# A nanobody against a thioredoxin-like protein from sap beetles

The surface covered by the nanobody is formed mainly by a helix and the loop that follows it, with contributions from a second helix and a turn near the amino terminus. It belongs to a thioredoxin-like fold domain-containing protein from Nitidulidae, and the sequence used here may be one domain of that protein. All structures and outcomes are computed, so every effect on binding is a prediction.

Target sequence: MDTLTGCQVLKKDGKLKNAEDILNPKITTVIYLFTAGHVTGRDIVLKTLKKVYHESKRRGGSWEVFFVSSDKSEEAFKAEFFSDKHGNWYALPYNDPRCEELRYKYNISSLPNVVVVRTDGEVVTLNGREDLESIGINVIVTWG

Starting nanobody: EVQLVESGGGLVQAGGSLRLSCVASGITISDHPMAWYRQPPGNERDWVATIVGDFTIYADSVKGRFTVSRDNAKNTLYLQMNSLEPEDTATYYCWDTGNEIWGQGTLVTVSS

This is the structural model for those sequences.
């Protein structure tokens, strides 16, 4: 939560929004999605996350997803984020310094990676990729 | 009120070409990420292409054969489909990502 203070994030409609406005009181859980368009193995993670995100929104929506790109160009970033593989969530802007801060904070050493945290700072899981791969949509129960 | 109306579908022989149109009202399409999807008979809807500003991206299955474009004066999104294959047979839908609005679709049938 504090990491996104003062950050603007990109919505799938192409517009920037203040992260603080997105993280209103209803949002209790932040999901950081670390990936890039060239990353093999991201498809099943994205497909599953997109399904569970849609289900979360249908249930009243206490989750929000932020894509933290490791794409090597702005064109690659846009091709990844604006494709159908990503759900109707948000991304940090290309080359936003918070991308490196988040990768360092959560010790991101492989891609794709998914980190789930509460807005109060509690880490729900550092192994969200593995959760999505092993139990699929059931993460809606375990991530809470 | 946002409306999207697709047209230009029809029957075409393999190897042929077809141009689909999507006329928008209630929005200015140059301000919105727009996309084309298709639903083959008996299958789920598949993404085809997206346009954001001047940037375009395509699904691998259509890259090099299909071109998305728009005419801002007519508030119309286009899909130019070349070198059509029987696997391209589907109902094609226009999608406004920002408003999450679908058109009603236009059927394309590619005969071998």
């Amino acid at each position: 939560m504090d990491t996104l203070t003062g950050c603007q994030v990109l919505k799938k409609d192409g517009k920037l929004k203040n992260a603080e406005d997105i993280l209103n009181p209803k949002i209790t859980t932040v999901i950081y999605l670390f990936t890039a368009g060239h990353v093999t193995g991201r498809d099943i993670v994205l497909k599953t996350l997109k399904k569970v995100y849609h289900e979360s929104k249908r249930r009243g929506g206490s989750w929000e997803v932020f894509f933290v790109s490791s794409d090597k160009s702005e064109e690659a970033f846009k091709a990844e984020f604006f494709s159908d593989k990503h759900g109707n969530w948000y991304a940090l802007p290309y080359n936003d310094p918070r991308c490196e801060e988040l990768r360092y904070k959560y010790n991101i050493s492989s891609l794709p990676n998914v980190v789930v945290v509460r807005t109060d700072g509690e880490v729900v899981t550092l192994n969200g990729r593995e959760d999505l791969e092993s139990i699929g949509i059931n993460v809606i129960v375990t991530w809470g | 009120e946002v409306q999207l109306v697709e047209s230009g579908g029809g029957l075409v022989q393999a190897g042929g070409s077809l141009r689909l149109s999507c006329v928008a009202s209630g929005i200015t399409i140059s301000d919105h990420p727009m996309a084309w999807y298709r639903q083959p008979p008996g299958n789920e809807r598949d993404w085809v292409a997206t346009i954001v500003g001047d940037f375009t991206i395509y699904a691998d299955s259509v890259k090099g054969r299909f071109t998305v474009s728009r005419d801002n004066a007519k508030n119309t999104l286009y899909l130019q489909m070349n070198s059509l294959e029987p696997e391209d047979t589907a109902t094609y839908y226009c999608w406004d990502t920002g408003n999450e609005i679908w058109g009603q679709g236009t059927l394309v049938t590619v005969s071998s």

Residues are numbered sequentially along each chain, without an antibody numbering scheme. Every swap is in the nanobody, and each mutant is compared with the parent sequence, meaning the best design up to that point. The starting nanobody cannot be placed reliably on the target, so its contacts are unknown.

## Positions across the three binding loops

The first mutant, T97I in CDR3, leaves predicted affinity essentially unchanged. The swap replaces a small hydroxyl-bearing residue with a larger hydrophobic one, which rests against target Lys12 and Phe82. These contacts bring no clear advantage, and the starting design remains the parent sequence.

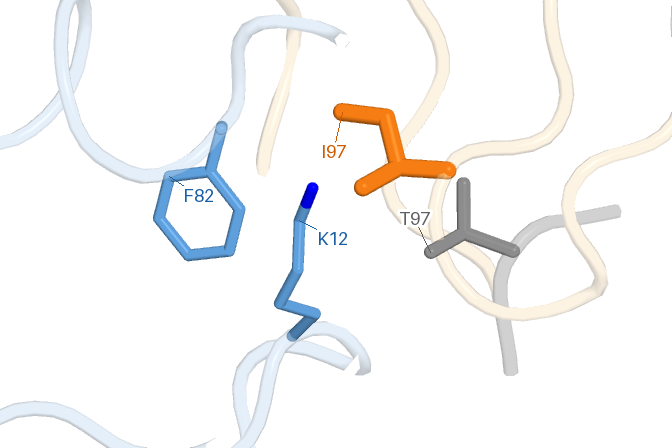
T97I is shown with the old side chain in gray, the new one in orange, and target Lys12 and Phe82 in blue. Throughout, dashed lines are the polar contacts of just the one model drawn; the description keeps to bonds found in a majority of the models.

I29L, in CDR1, is also neutral in the prediction. Leucine has the same size and hydrophobic character as isoleucine but branches farther from the backbone. The binding orientation is uncertain with either residue, and Ile29 stays.

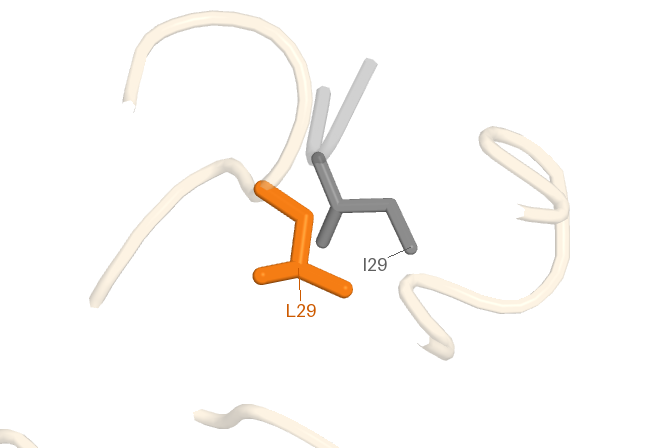
The I29L swap has no target residue near enough to be drawn.

With P33Q, also in CDR1, predicted affinity is lower. A compact ring that restricts the backbone gives way to a flexible, polar side chain. Neither version has a dependable placement, so the loss cannot be traced to a contact.

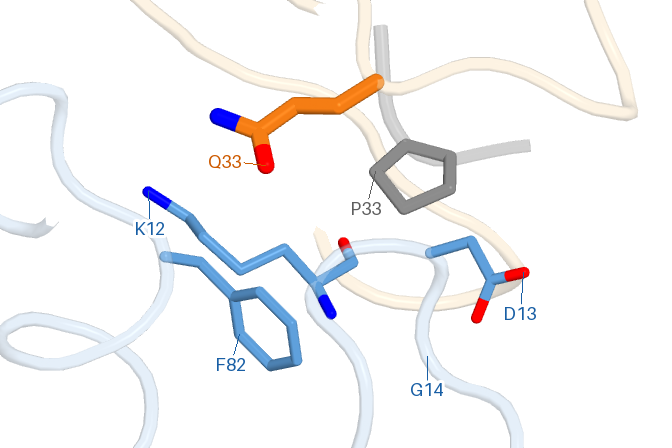
P33Q is shown with target Lys12, Asp13, Gly14 and Phe82.

In CDR2, F55H gives a predicted loss. Histidine keeps an aromatic ring but is smaller and more polar than phenylalanine. The complex remains poorly defined, and the parent sequence retains Phe55.

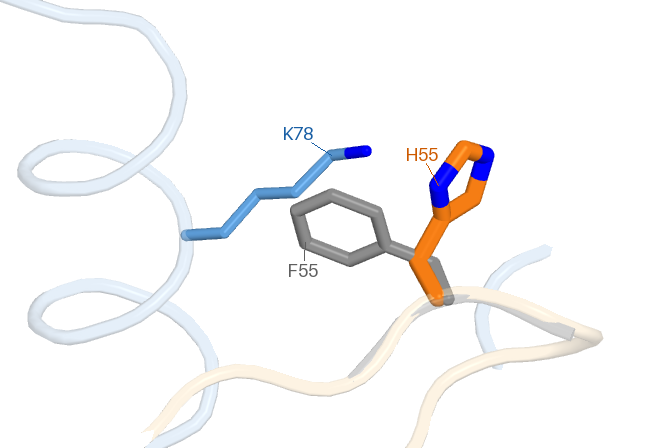
F55H is shown near target Lys78, with the old binder laid onto the new pose.

Combining P33R in CDR1 with T97R in CDR3 lowers predicted affinity. The mutant adds two long, positively charged side chains without settling into a credible orientation. This comparison cannot separate their effects, and both are discarded.

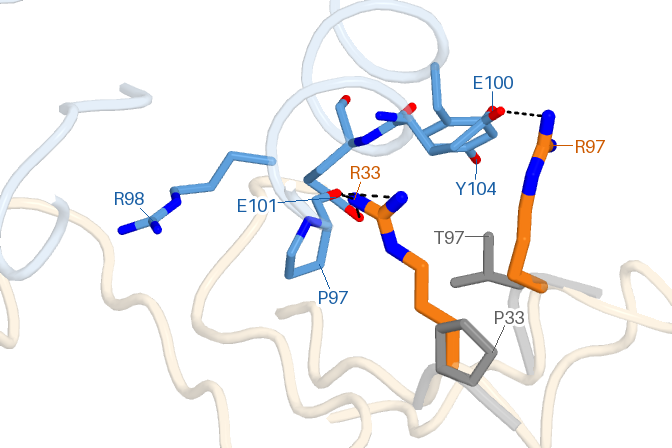
P33R and T97R are shown with target Pro97, Arg98, Glu100, Glu101 and Tyr104, the old binder being laid onto the new pose.

F55Y results in a predicted loss. It adds only a hydroxyl to the CDR2 ring, and there are no trustworthy contacts to explain the effect. Since histidine also fares poorly here, the position may disfavor polar rings.

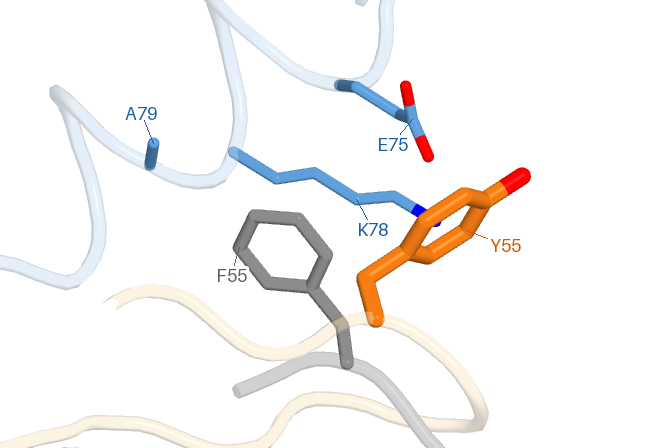
F55Y is shown with target Glu75, Lys78 and Ala79.

For P33R alone, predicted affinity is again lower, and the placement stays unresolved. This swap is therefore unfavorable even without T97R. Both glutamine and arginine fall short of proline, suggesting that nanobody position 33 is ill suited to long, polar side chains.

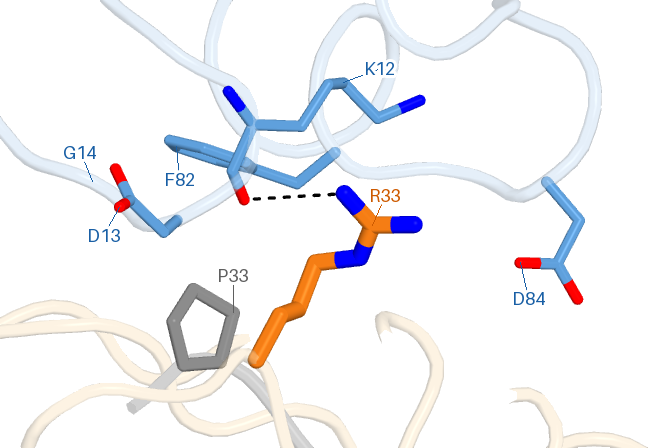
P33R is shown with target Lys12, Asp13, Gly14, Phe82 and Asp84.

## CDR2, CDR3 and the helix face

Together, T50I in CDR2 and G98A in CDR3 produce a large predicted gain, and the complex now has a well-defined arrangement. Nanobody Ile50 lies against Ala79 on the target helix. Nanobody Ala98 meets target Asp13, while its backbone forms a hydrogen bond to target Asn88.

Isoleucine offers a nonpolar surface suited to the methyl group of Ala79, and replacing glycine with alanine may steady CDR3 by limiting its backbone freedom. Both explanations are plausible, but the gain belongs to the pair. This mutant becomes the parent sequence.

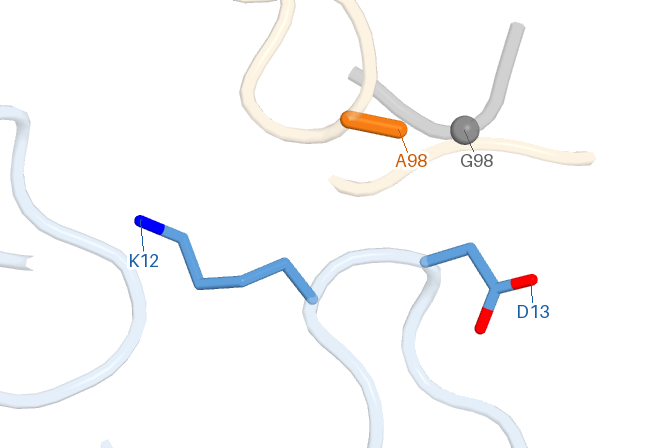
The G98A swap is shown with target Lys12 and Asp13.

Predicted affinity is much lower with E100K in CDR3. In the parent sequence, nanobody Glu100 forms a salt bridge with target Lys50, whereas the mutant has no reliable placement. Reversing the charge probably turns an attraction into a repulsion between lysines. Glu100 is kept.

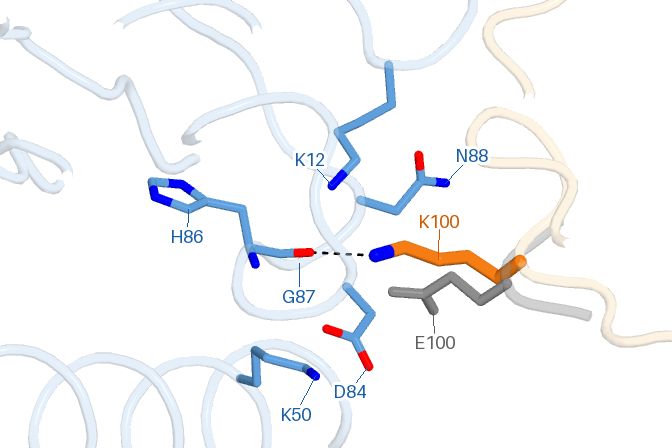
E100K is shown with target Lys12, Lys50, Asp84, His86, Gly87 and Asn88.

## The rim of the interface

S30E, in CDR1, makes no appreciable difference to predicted affinity. Neither serine nor glutamate maintains contact with the target, so the added charge presumably remains in solvent. The swap is not carried forward.

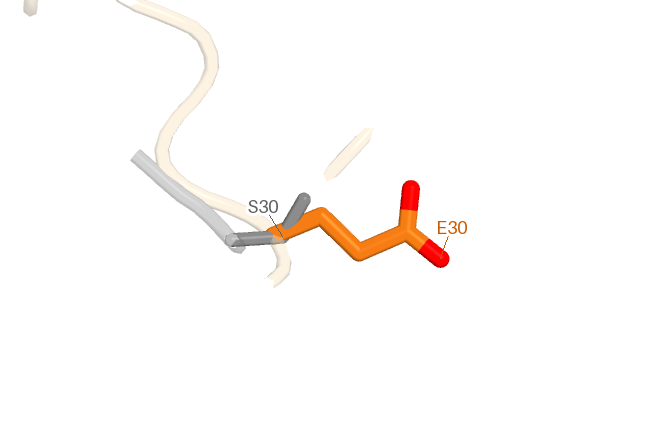
The S30E swap is shown alone because no target residue lies close enough.

F55L yields a predicted gain. Nanobody Phe55 only grazes target Lys78, and leucine makes similarly light contact with Lys78 and also Glu75. Such marginal contacts do not fully explain the result. A smaller, nonpolar residue may fit the edge of the helix more easily, which would be compatible with the earlier losses for histidine and tyrosine, although those arose in a different background. Leu55 joins the parent sequence.

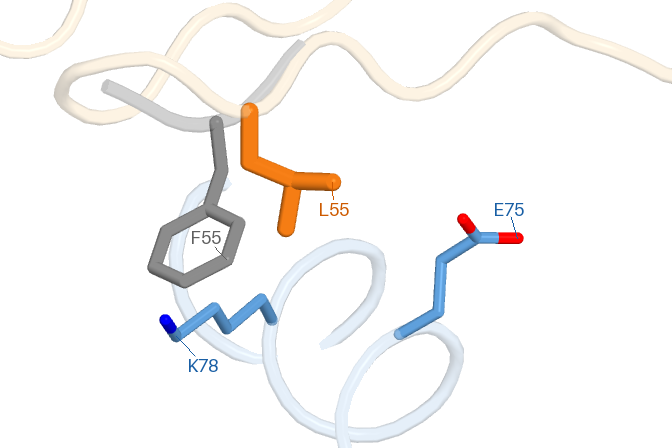
F55L is shown with target Glu75 and Lys78.

## Around target Phe82 and its neighbors

With T97V in CDR3, predicted affinity is higher. Nanobody Thr97 already touches target Phe82, and valine preserves that contact while also reaching target Lys12. The two side chains have nearly the same shape, but valine has a methyl in place of the hydroxyl, which likely suits the aromatic ring and the hydrocarbon portion of the lysine.

Isoleucine reached the same target residues without a clear benefit. It was tested in the starting design, however, so the difference could reflect either its size or the rest of the sequence. Val97 is carried forward.

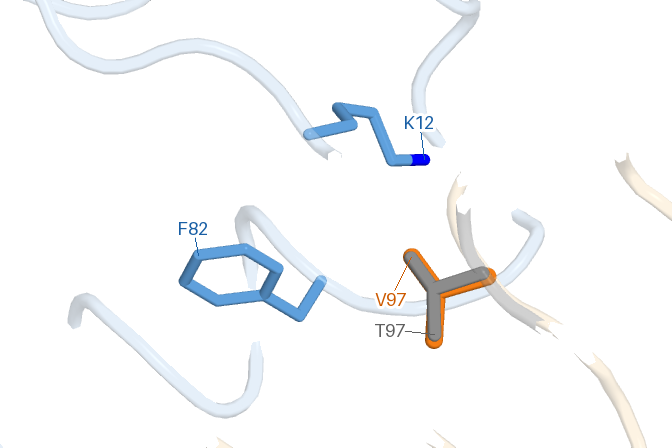
T97V is shown with target Lys12 and Phe82.

The mutant combining I57H in CDR2 with W95Y in CDR3 shows a large predicted loss. In the parent sequence, nanobody Ile57 lies along target Glu75, Lys78 and Ala79, while nanobody Trp95 covers target Ser83 and Asp84. After the swaps, the binding orientation becomes uncertain. A polar ring may fit the helix poorly, and tyrosine offers less surface than tryptophan, but either or both could be responsible. Neither is retained.

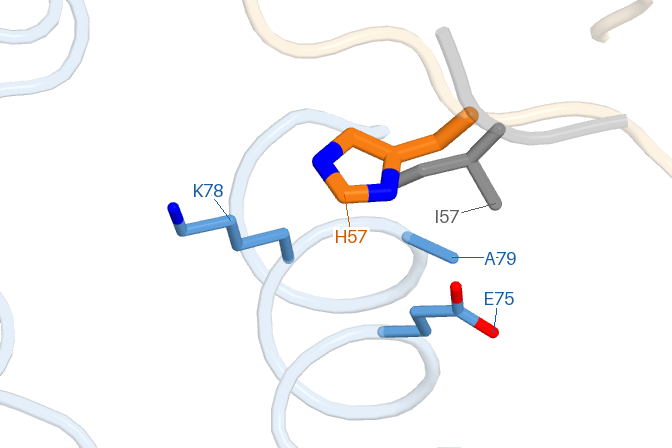
The I57H swap is shown with target Glu75, Lys78 and Ala79.

Pairing P33Q in CDR1 with I57T in CDR2 makes predicted affinity much lower. Nanobody Pro33 sits against target Asp13 and Phe82 in the parent sequence, and Ile57 spans the helix face. The mutant puts polar residues at both sites and can no longer be positioned with confidence. P33Q was already unfavorable in the starting design, so the share due to I57T is unknown. The parent sequence stands.

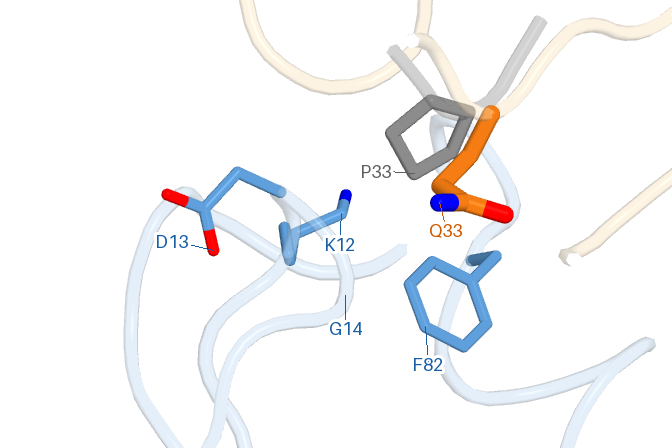
The P33Q swap is shown with target Lys12, Asp13, Gly14 and Phe82.

V52W, in CDR2, causes a large predicted loss. Nanobody Val52 rests on target Phe82. Tryptophan keeps that contact and extends to target Gly14 and Lys78, while nanobody Leu55 settles more firmly against Lys78. The added contacts do not account for the loss. One possibility is that the bulky indole strains the fit in a space better matched to valine, which is retained.

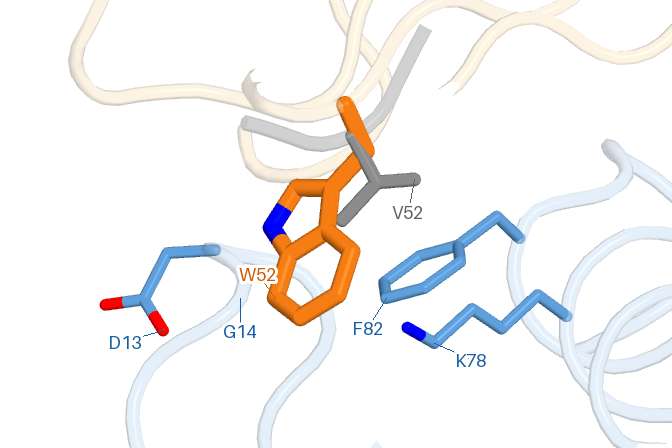
V52W is shown with target Asp13, Gly14, Lys78 and Phe82.

Predicted affinity is lower for I50V in CDR2. Nanobody Ile50 contacts both Ala79 and Phe82 of the target in the current parent sequence. Valine, one carbon smaller, loses Ala79 and only brushes Phe82, probably leaving this nonpolar patch less well filled. The result supports a contribution from Ile50, which stays, although it does not reveal how much G98A adds.

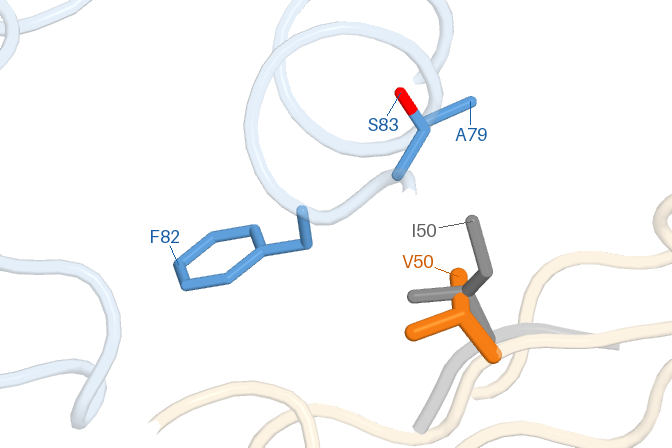
I50V is shown with target Ala79, Phe82 and Ser83.

D31T in CDR1 together with V52F in CDR2 gives a large predicted loss. Nanobody residue 31 makes only glancing contact with target Asp13, whether it is aspartate or threonine. Nanobody Phe52 keeps the contact with target Phe82 and adds Lys78, but nanobody Ile57 loses its contact with target Ala79. As with tryptophan, a large ring at position 52 may disturb the fit of CDR2, though an effect of D31T cannot be excluded. Both swaps are dropped.

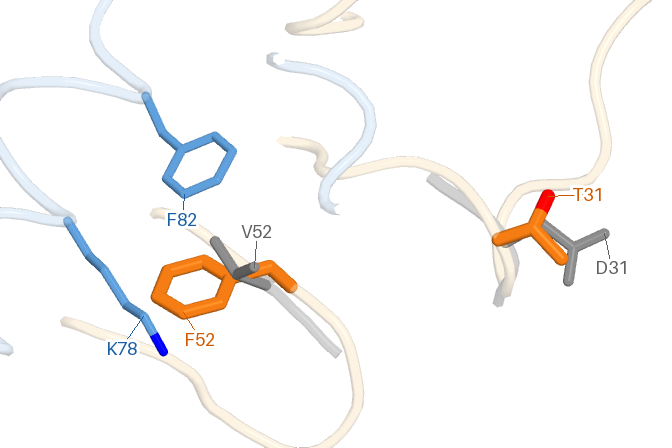
The V52F and D31T mutant is shown with target Lys78 and Phe82.

## The interface as a whole

The best design carries T50I, F55L, T97V and G98A. Its predicted affinity is much higher than that of the starting nanobody, and its interface is modeled with confidence.

Final nanobody: EVQLVESGGGLVQAGGSLRLSCVASGITISDHPMAWYRQPPGNERDWVAIIVGDLTIYADSVKGRFTVSRDNAKNTLYLQMNSLEPEDTATYYCWDVANEIWGQGTLVTVSS

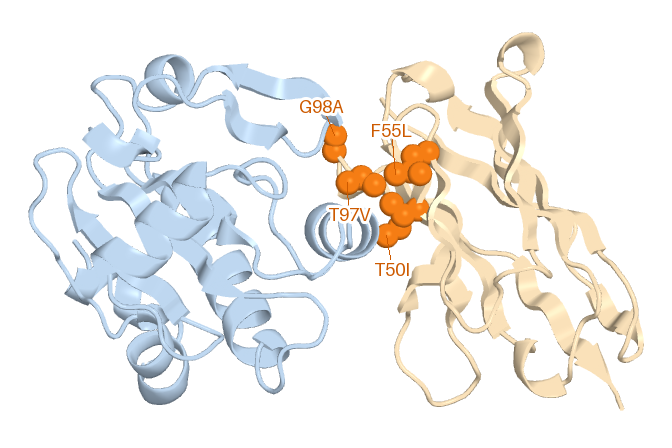
The final complex is shown with the target in pale blue, the binder in pale orange, and side chains that differ from the start as orange spheres.

The predictions favor compact, nonpolar side chains around target Phe82, supplied by nanobody Pro33, Ile50, Val52 and Val97. Size matters at each site in its own way: position 50 prefers isoleucine to valine, whereas position 52 prefers valine to tryptophan. Along the target helix, nanobody Trp47, Ile50 and Ile57 cover Ala79, and leucine is the favored residue among those tried at the peripheral position 55.

Polar contacts border this patch in the model. Nanobody Glu100 pairs with target Lys50, and the backbone of nanobody Ala98 hydrogen-bonds to target Asn88. Nanobody Tyr37, in the framework, hydrogen-bonds to both the side chain and the backbone of target Asp84, which also lies against nanobody Trp95 and Trp102. The framework residues were never varied, so their importance is inferred from structure alone.

In the nanobody, the predictions argue against a positive charge at position 100, long polar residues at 33, polar rings at 55 and bulky aromatics at 52. They also favor keeping Ile57 and Trp95, although these were changed only in paired swaps. Overall, they favor closely fitted nonpolar side chains over target Ala79 and Phe82, with the surrounding salt bridge and hydrogen bonds left intact.